A glycine set within a helix, where it leaves room for a partner's side chain, is the most distinctive residue of this site on nitrogen regulatory protein P-II from Alphaproteobacteria. Variants of a 126-residue nanobody were compared against this target. All structures and outcomes below were computed predictions, and none was measured experimentally.

Target sequence: MTAFELSLHRLRKIEIVVRAEDHHMVEDLLEASGIGGWTKIRDVAGMGHSGFHQGKTIFNDQTGLVMYVGVAESKVISDVARGLSRLFETRAGVTFLSDVEVIRSDYFATHETVAR

Starting nanobody: EVQLVESGGGVVQPGGSLRLSCAASGFTFNWFNMHWVRQAPGKGPEWVSSISSFENTTLYADSVKGRFTISRDNSKNTLYLQMNSLRPEDTALYYCARTHMGKLPPGLTMEDFTYSSQGTLVTVSS

The two are predicted to dock like this:
């Protein structure tokens, strides 16, 4: 029985946590980087060195933190990180960088055209 | 909504000068590379000049080197093109445009640019 081969690719992941009110600046930076997409997670709460960061009101949907998760080539992620370094000079936030592997279709294998 | 509004065009004699401006709004100007592109009557678009978002890099087409100077003022969300020693072949509709941070010449295609449909007309005639 032929086993399915999993083709993995190495990329960089960036995770960005900012106040909800700053979402436009981060989304603009992500757009400017040319990153192909990101995931936005709303209503995040967190505890930092200076205390719990949650500015909630009944009528304000910008009361918490938002998190962005993006995966791309190292150059793109470096561009985002440089922009975040500038943003964080005046705005609260954190970012984390890591190496990841992603699952892609088996399009690197040329045996598909031969093994028919 | 992304808006780029060009101004400063006009009619000048050969050897004259003009300063073009591009007011940007609806996006964080600082993050983007900015460019001038021109289109002469009956010709395709021609890249003129670029200025990077972070790396203090300015680039010029050979046809304008030494005569044109690109600059940006991030506090005013404004891009500039100082055009000196103008020639009749500089006659064109001038557009400002933006690209993603990793997109600078060479190797840009017209699909890499985001720009308005209006531009500002420069006419150099004797």
């Amino acid at each position: 029985m032929t086993a399915f081969e999993l083709s993995l690719h190495r990329l960089r992941k960036i995770e960005i946590v900012v106040r909800a009110e700053d979402h436009h600046m981060v989304e603009d930076l992500l757009e400017a980087s040319g990153i192909g997409g990101w995931t936005k997670i709303r209503d995040v709460a967190g505890m930092g060195h200076s205390g719990f960061h949650q500015g909630k009101t009944i009528f304000n949907d910008q009361t918490g933190l938002v998190m962005y998760v993006g995966v791309a080539e190292s150059k793109v992620i470096s561009d985002v990180a440089r922009g975040l370094s500038r943003l964080f000079e005046t705005r609260a936030g954190v970012t984390f960088l890591s190496d990841v592997e992603v699952i892609r279709s088996d399009y690197f294998a040329t045996h598909e055209t031969v093994a028919r | 909504e992304v808006q780029l509004v060009e101004s400063g065009g006009g009619v000048v004699q050969p050897g004259g000068s003009l300063r073009l401006s591009c007011a940007a709004s609806g996006f964080t100007f600082n993050w983007f590379n900015m460019h001038w592109v021109r289109q002469a009557p009956g010709k395709g678009p021609e890249w003129v000049s670029s200025i990077s978002s972070f790396e203090n890099t300015t680039l010029y087409a050979d046809s304008v080197k030494g005569r044109f100077t690109i600059s940006r003022d991030n506090s005013k969300n404004t891009l500039y093109l100082q055009m000196n020693s103008l020639r009749p072949e500089d006659t064109a509709l001038y557009y400002c445009a933006r690209t993603h941070m990793g997109k600078l010449p060479p190797g840009l295609t017209m699909e890499d640019f985001t720009y308005s449909s209006q531009g500002t007309l420069v006419t150099v005639s004797s």

Numbering is sequential along each chain and follows no antibody scheme. Each step edited the baseline, the best design up to that point, in or beside its binding loops (CDR1 to CDR3).

## Step 1: N30I/H100T

N30I/H100T scored above the starting design and became the baseline. The start had no reliable placement on the target. In the variant, T100 in CDR3 packed against target A32, while I30 in CDR1 grazed target M25 and R86. Either edit could have been responsible.

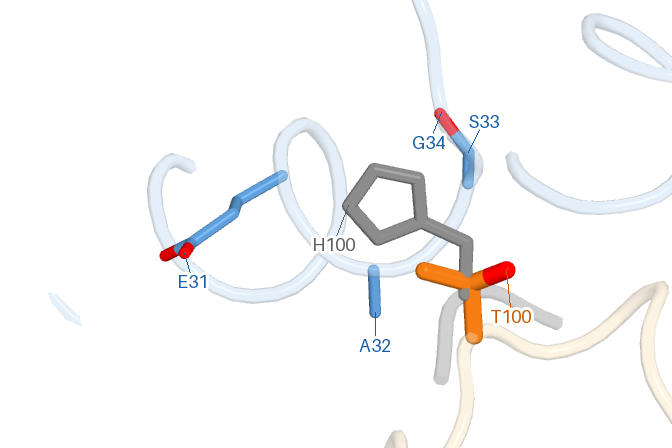
H100T beside target E31, A32, S33 and G34, with the old side chain gray, the new one orange and target residues blue. In every panel, a dashed line is a polar contact in that particular model; the text goes by what most predictions agree on, which may be fewer bonds.

## Step 2: W31F/M101F

W31F/M101F scored below the baseline. W31 in CDR1 had hydrogen-bonded to the backbone of target M25 and rested against target D28, L29, L87 and the helical glycine, G83. M101 in CDR3 had lain against target L29, A32, S33 and D79, sharing a backbone hydrogen bond with A32. With both replaced, the binder could not be placed confidently.

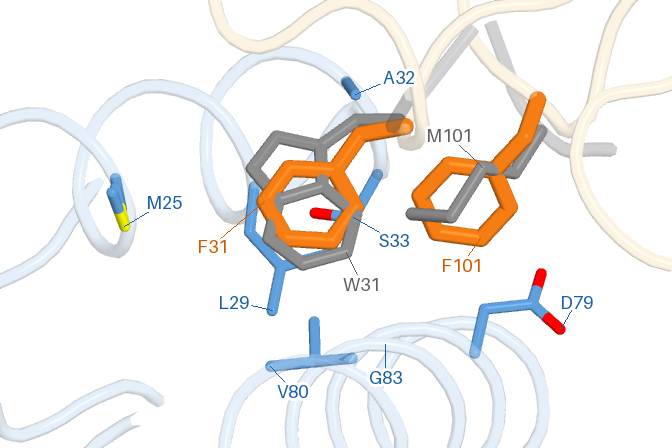
W31F/M101F among target M25, L29, A32, S33, D79, V80 and G83.

## Step 3: T28K/G102Y

With T28K/G102Y, the design scored far below the baseline, and its position became uncertain. T28 in CDR1 had packed against target M25 and D28, forming hydrogen bonds to the latter, whereas G102 in CDR3 had only brushed target K75 and D79. Losing the threonine hydroxyl or crowding CDR3 could each have hurt.

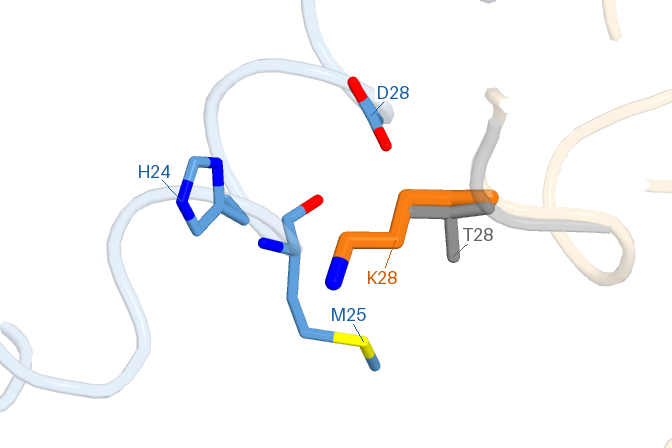
T28K, overlaid on the baseline pose, with target H24, M25 and D28.

## Step 4: F27L/T28K

F27L/T28K scored far below the baseline, with no dependable pose. F27 in CDR1 had only skimmed target D28, though its ring may have supported the loop. Lysine had now fared poorly twice beside that aspartate despite their opposite charges, but was never tested alone.

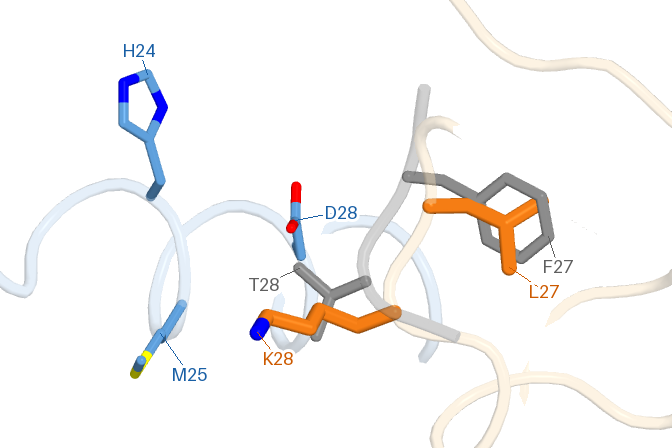
F27L/T28K near target H24, M25 and D28.

## Step 5: W31M

W31M alone scored far below the baseline. Without the tryptophan that had spanned target D28, L29, G83 and L87, no convincing complex emerged. Methionine is also hydrophobic, so this patch between helices probably favored a flat, rigid ring over a flexible chain.

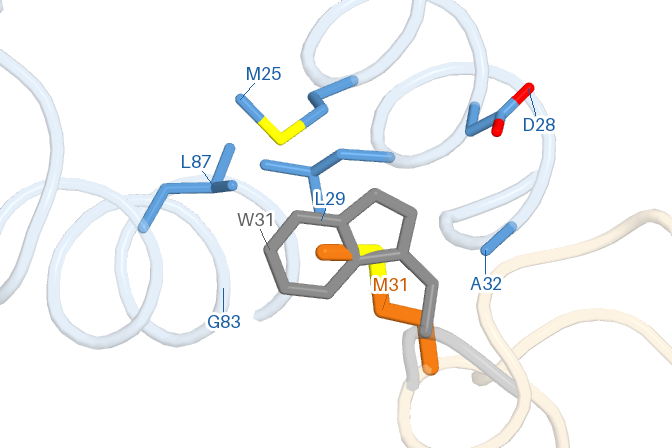
W31M facing target M25, D28, L29, A32, G83 and L87.

## Step 6: F32D/F54I

The F32D/F54I variant scored far below the baseline and lacked a clear placement. F32 in CDR1 had covered target A32, and F54 in CDR2 had lain across target R82, G83 and R86. A charge beside the alanine, reduced cover over the glycine, or both may have been costly.

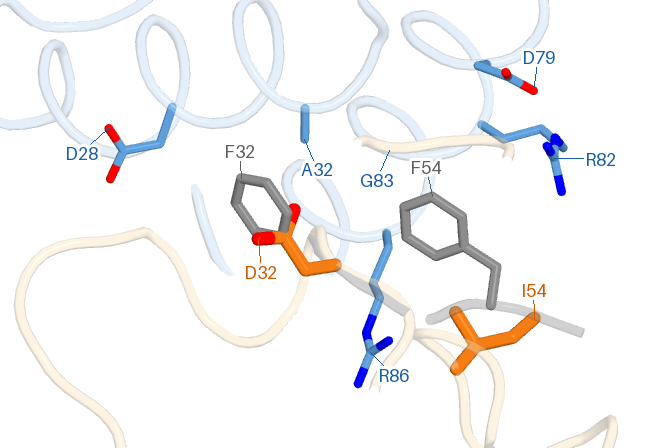
F32D/F54I, overlaid on the baseline pose, with target D28, A32, D79, R82, G83 and R86.

## Step 7: T28V/R98L

T28V/R98L scored far below the baseline, leaving the pose in doubt. Valine kept threonine's shape but lacked a hydroxyl to offer target D28. Leucine, at the base of CDR3, could not reproduce the salt bridge from R98 to target E31. The two polar losses could not be separated.

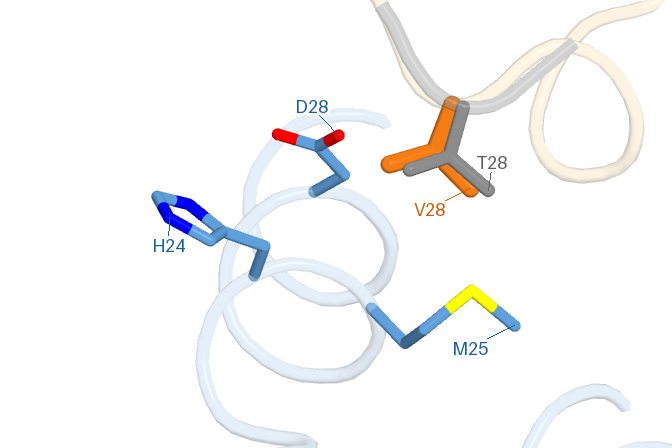
T28V, overlaid on the baseline pose, with target H24, M25 and D28.

## Step 8: W31F

On its own, W31F scored above the baseline and was carried forward. F31 still packed against target D28, L29 and G83, but gave up target L87 and the hydrogen bond to target M25, which binder T28 also stopped touching. These losses did not explain the gain, although a smaller ring may have fitted more easily. The result implicated M101F, alone or in combination, in the decline at step 2.

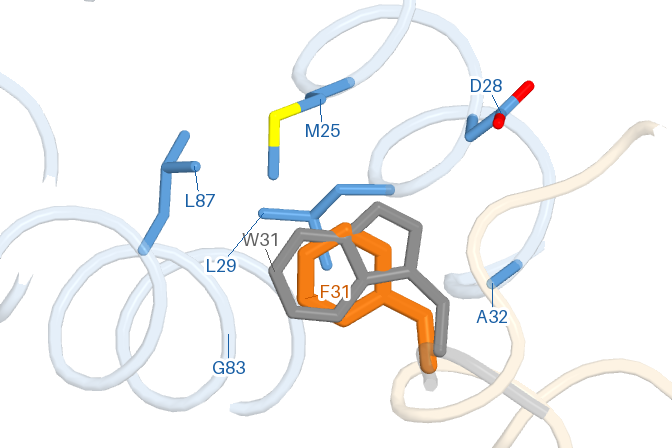
W31F facing target M25, D28, L29, A32, G83 and L87.

## Step 9: F31S/T100Q

F31S/T100Q scored far below the new baseline and could not be positioned reliably. Serine removed the ring from target D28, L29 and G83, while glutamine put a longer polar chain where T100 had met target A32 and G34. Both plausibly disturbed close packing.

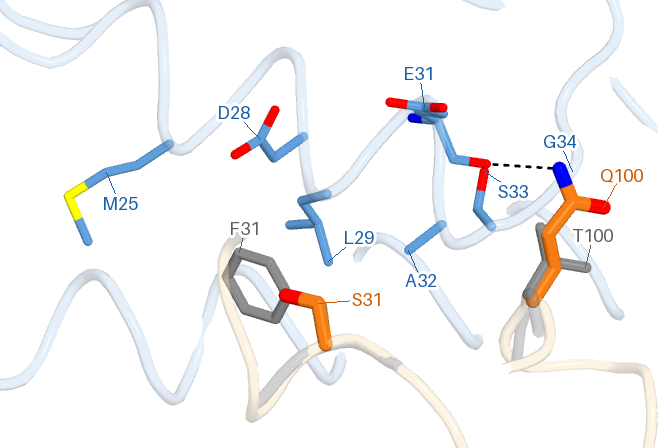
F31S/T100Q with target M25, D28, L29, E31, A32, S33 and G34.

## Step 10: T100I/G102S

T100I/G102S scored far above the baseline and replaced it. I100 kept the contact with target A32 but not G34. S102 made no consistent contact where glycine had brushed target K75 and D79, and binder M101 lost target S33. Isoleucine may have suited the alanine's methyl group better, but the contacts did not account for so large a gain, and neither edit was isolated.

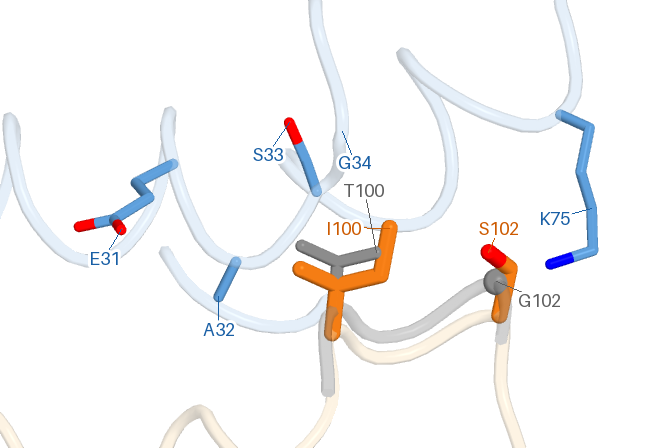
T100I/G102S beside target E31, A32, S33, G34 and K75.

## Step 11: F32Y/E55D

The pair F32Y/E55D scored far below the baseline. Y32 still met target A32, and binder M101 gained target L29 and S33, but two salt bridges disappeared: E55 in CDR2 to target R82, and binder R98 to target E31. Aspartate may have been too short to reach, and the tyrosine hydroxyl may have disturbed R98.

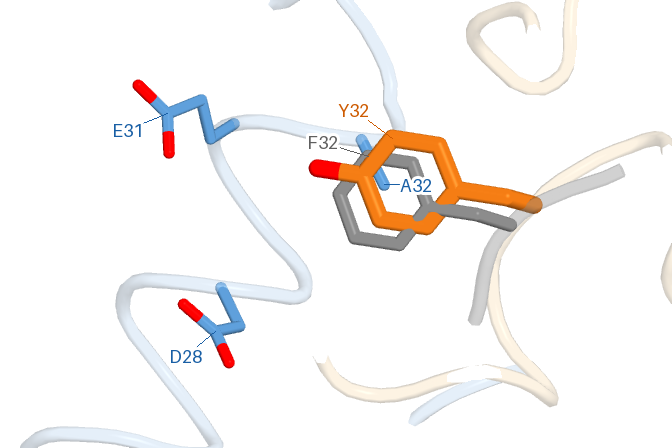
F32Y near target D28, E31 and A32.

## Step 12: I30A/F31N

I30A/F31N scored far below the baseline and gave no trustworthy pose. By this point I30 had been packing against target R86, alongside F31 on target D28, L29 and G83. Alanine and asparagine probably offered these helices too little nonpolar surface.

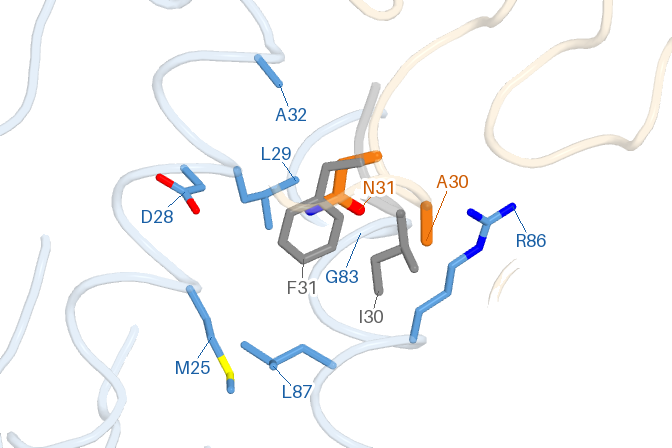
I30A/F31N with target M25, D28, L29, A32, G83, R86 and L87.

## Step 13: T28M/F32H

With T28M/F32H, the nanobody scored far below the baseline. M28 packed against target M25 and D28 and kept the backbone hydrogen bond to D28, but lost the side-chain one. H32 stayed on target A32, and binder M101 gained target S33. However, binder F31 lost target D28 and binder R98 lost its bridge to target E31, so the added packing apparently did not compensate.

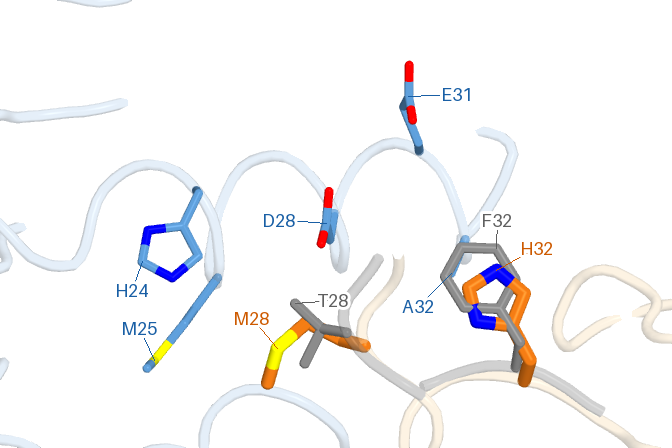
T28M/F32H beside target H24, M25, D28, E31 and A32.

## Step 14: F31M/S102L

F31M/S102L scored far below the baseline, with no well-defined placement. S102 had held no stable contact, whereas F31 had covered target D28, L29 and G83. Loss of the ring was the likelier cause given step 5, though leucine may have contributed.

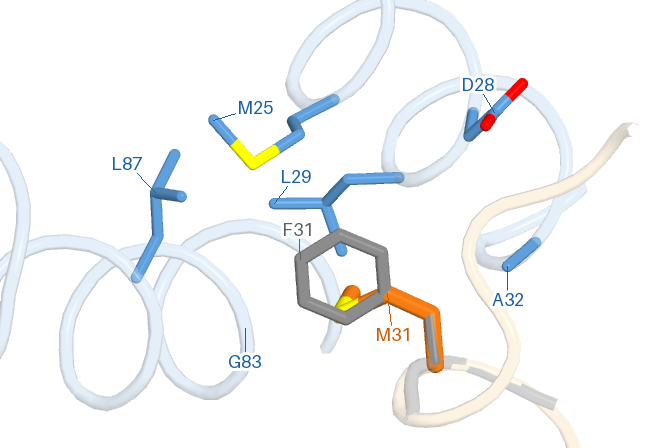
F31M, overlaid on the baseline pose, with target M25, D28, L29, A32, G83 and L87.

## Step 15: T28Q/E55R

T28Q/E55R scored far below the baseline. Q28 touched target M25 and D28 but retained only the backbone hydrogen bond to D28. R55 made no lasting contact, consistent with repulsion from target R82, the glutamate's former salt-bridge partner. Binder I30 also lost target R86.

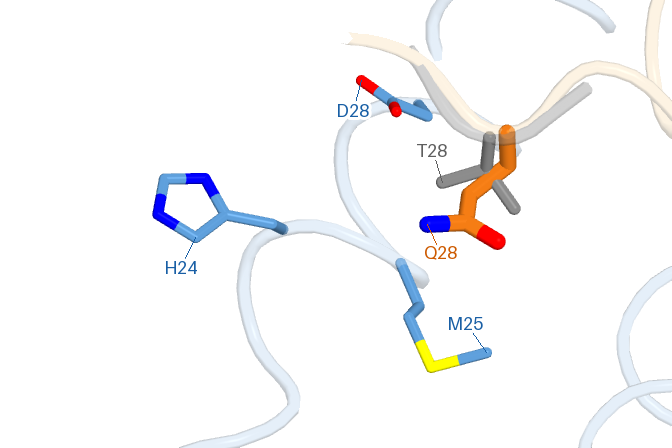
T28Q near target H24, M25 and D28.

## The final design

The best design came from step 10 and differed from the start by N30I/W31F/H100I/G102S. It scored far above the start, and its interface was predicted with moderate confidence.

Final sequence: EVQLVESGGGVVQPGGSLRLSCAASGFTFIFFNMHWVRQAPGKGPEWVSSISSFENTTLYADSVKGRFTISRDNSKNTLYLQMNSLRPEDTALYYCARTIMSKLPPGLTMEDFTYSSQGTLVTVSS

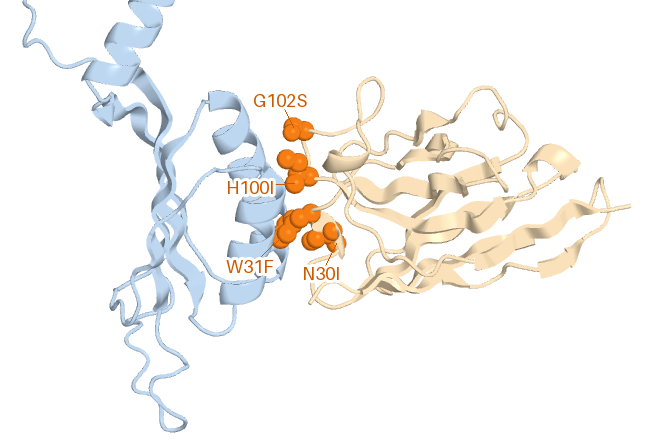
The final complex, with the target pale blue, the binder pale orange and side chains that differ from the start as orange spheres.

The predictions favored an aromatic ring at binder position 31 against target D28, L29 and G83, with phenylalanine above tryptophan and methionine far below. Only this position was edited alone, so the other preferences were less certain. The best design surrounded it with nonpolar side chains: I30 and F54 on the helix bearing target R86, and F32, I100 and M101 around target A32, where M101 added a backbone hydrogen bond.

Polar pairs completed the modelled interface: binder T28 with target D28, binder E55 with target R82, and binder R98 with target E31. Serine was accommodated at binder position 102, whereas both variants with a bulky residue there scored far below their baselines. The predictions also disfavored designs that lost the ring at binder position 31, replaced the small hydroxyl-bearing side chain at 28, made 32 more polar or broke either salt bridge.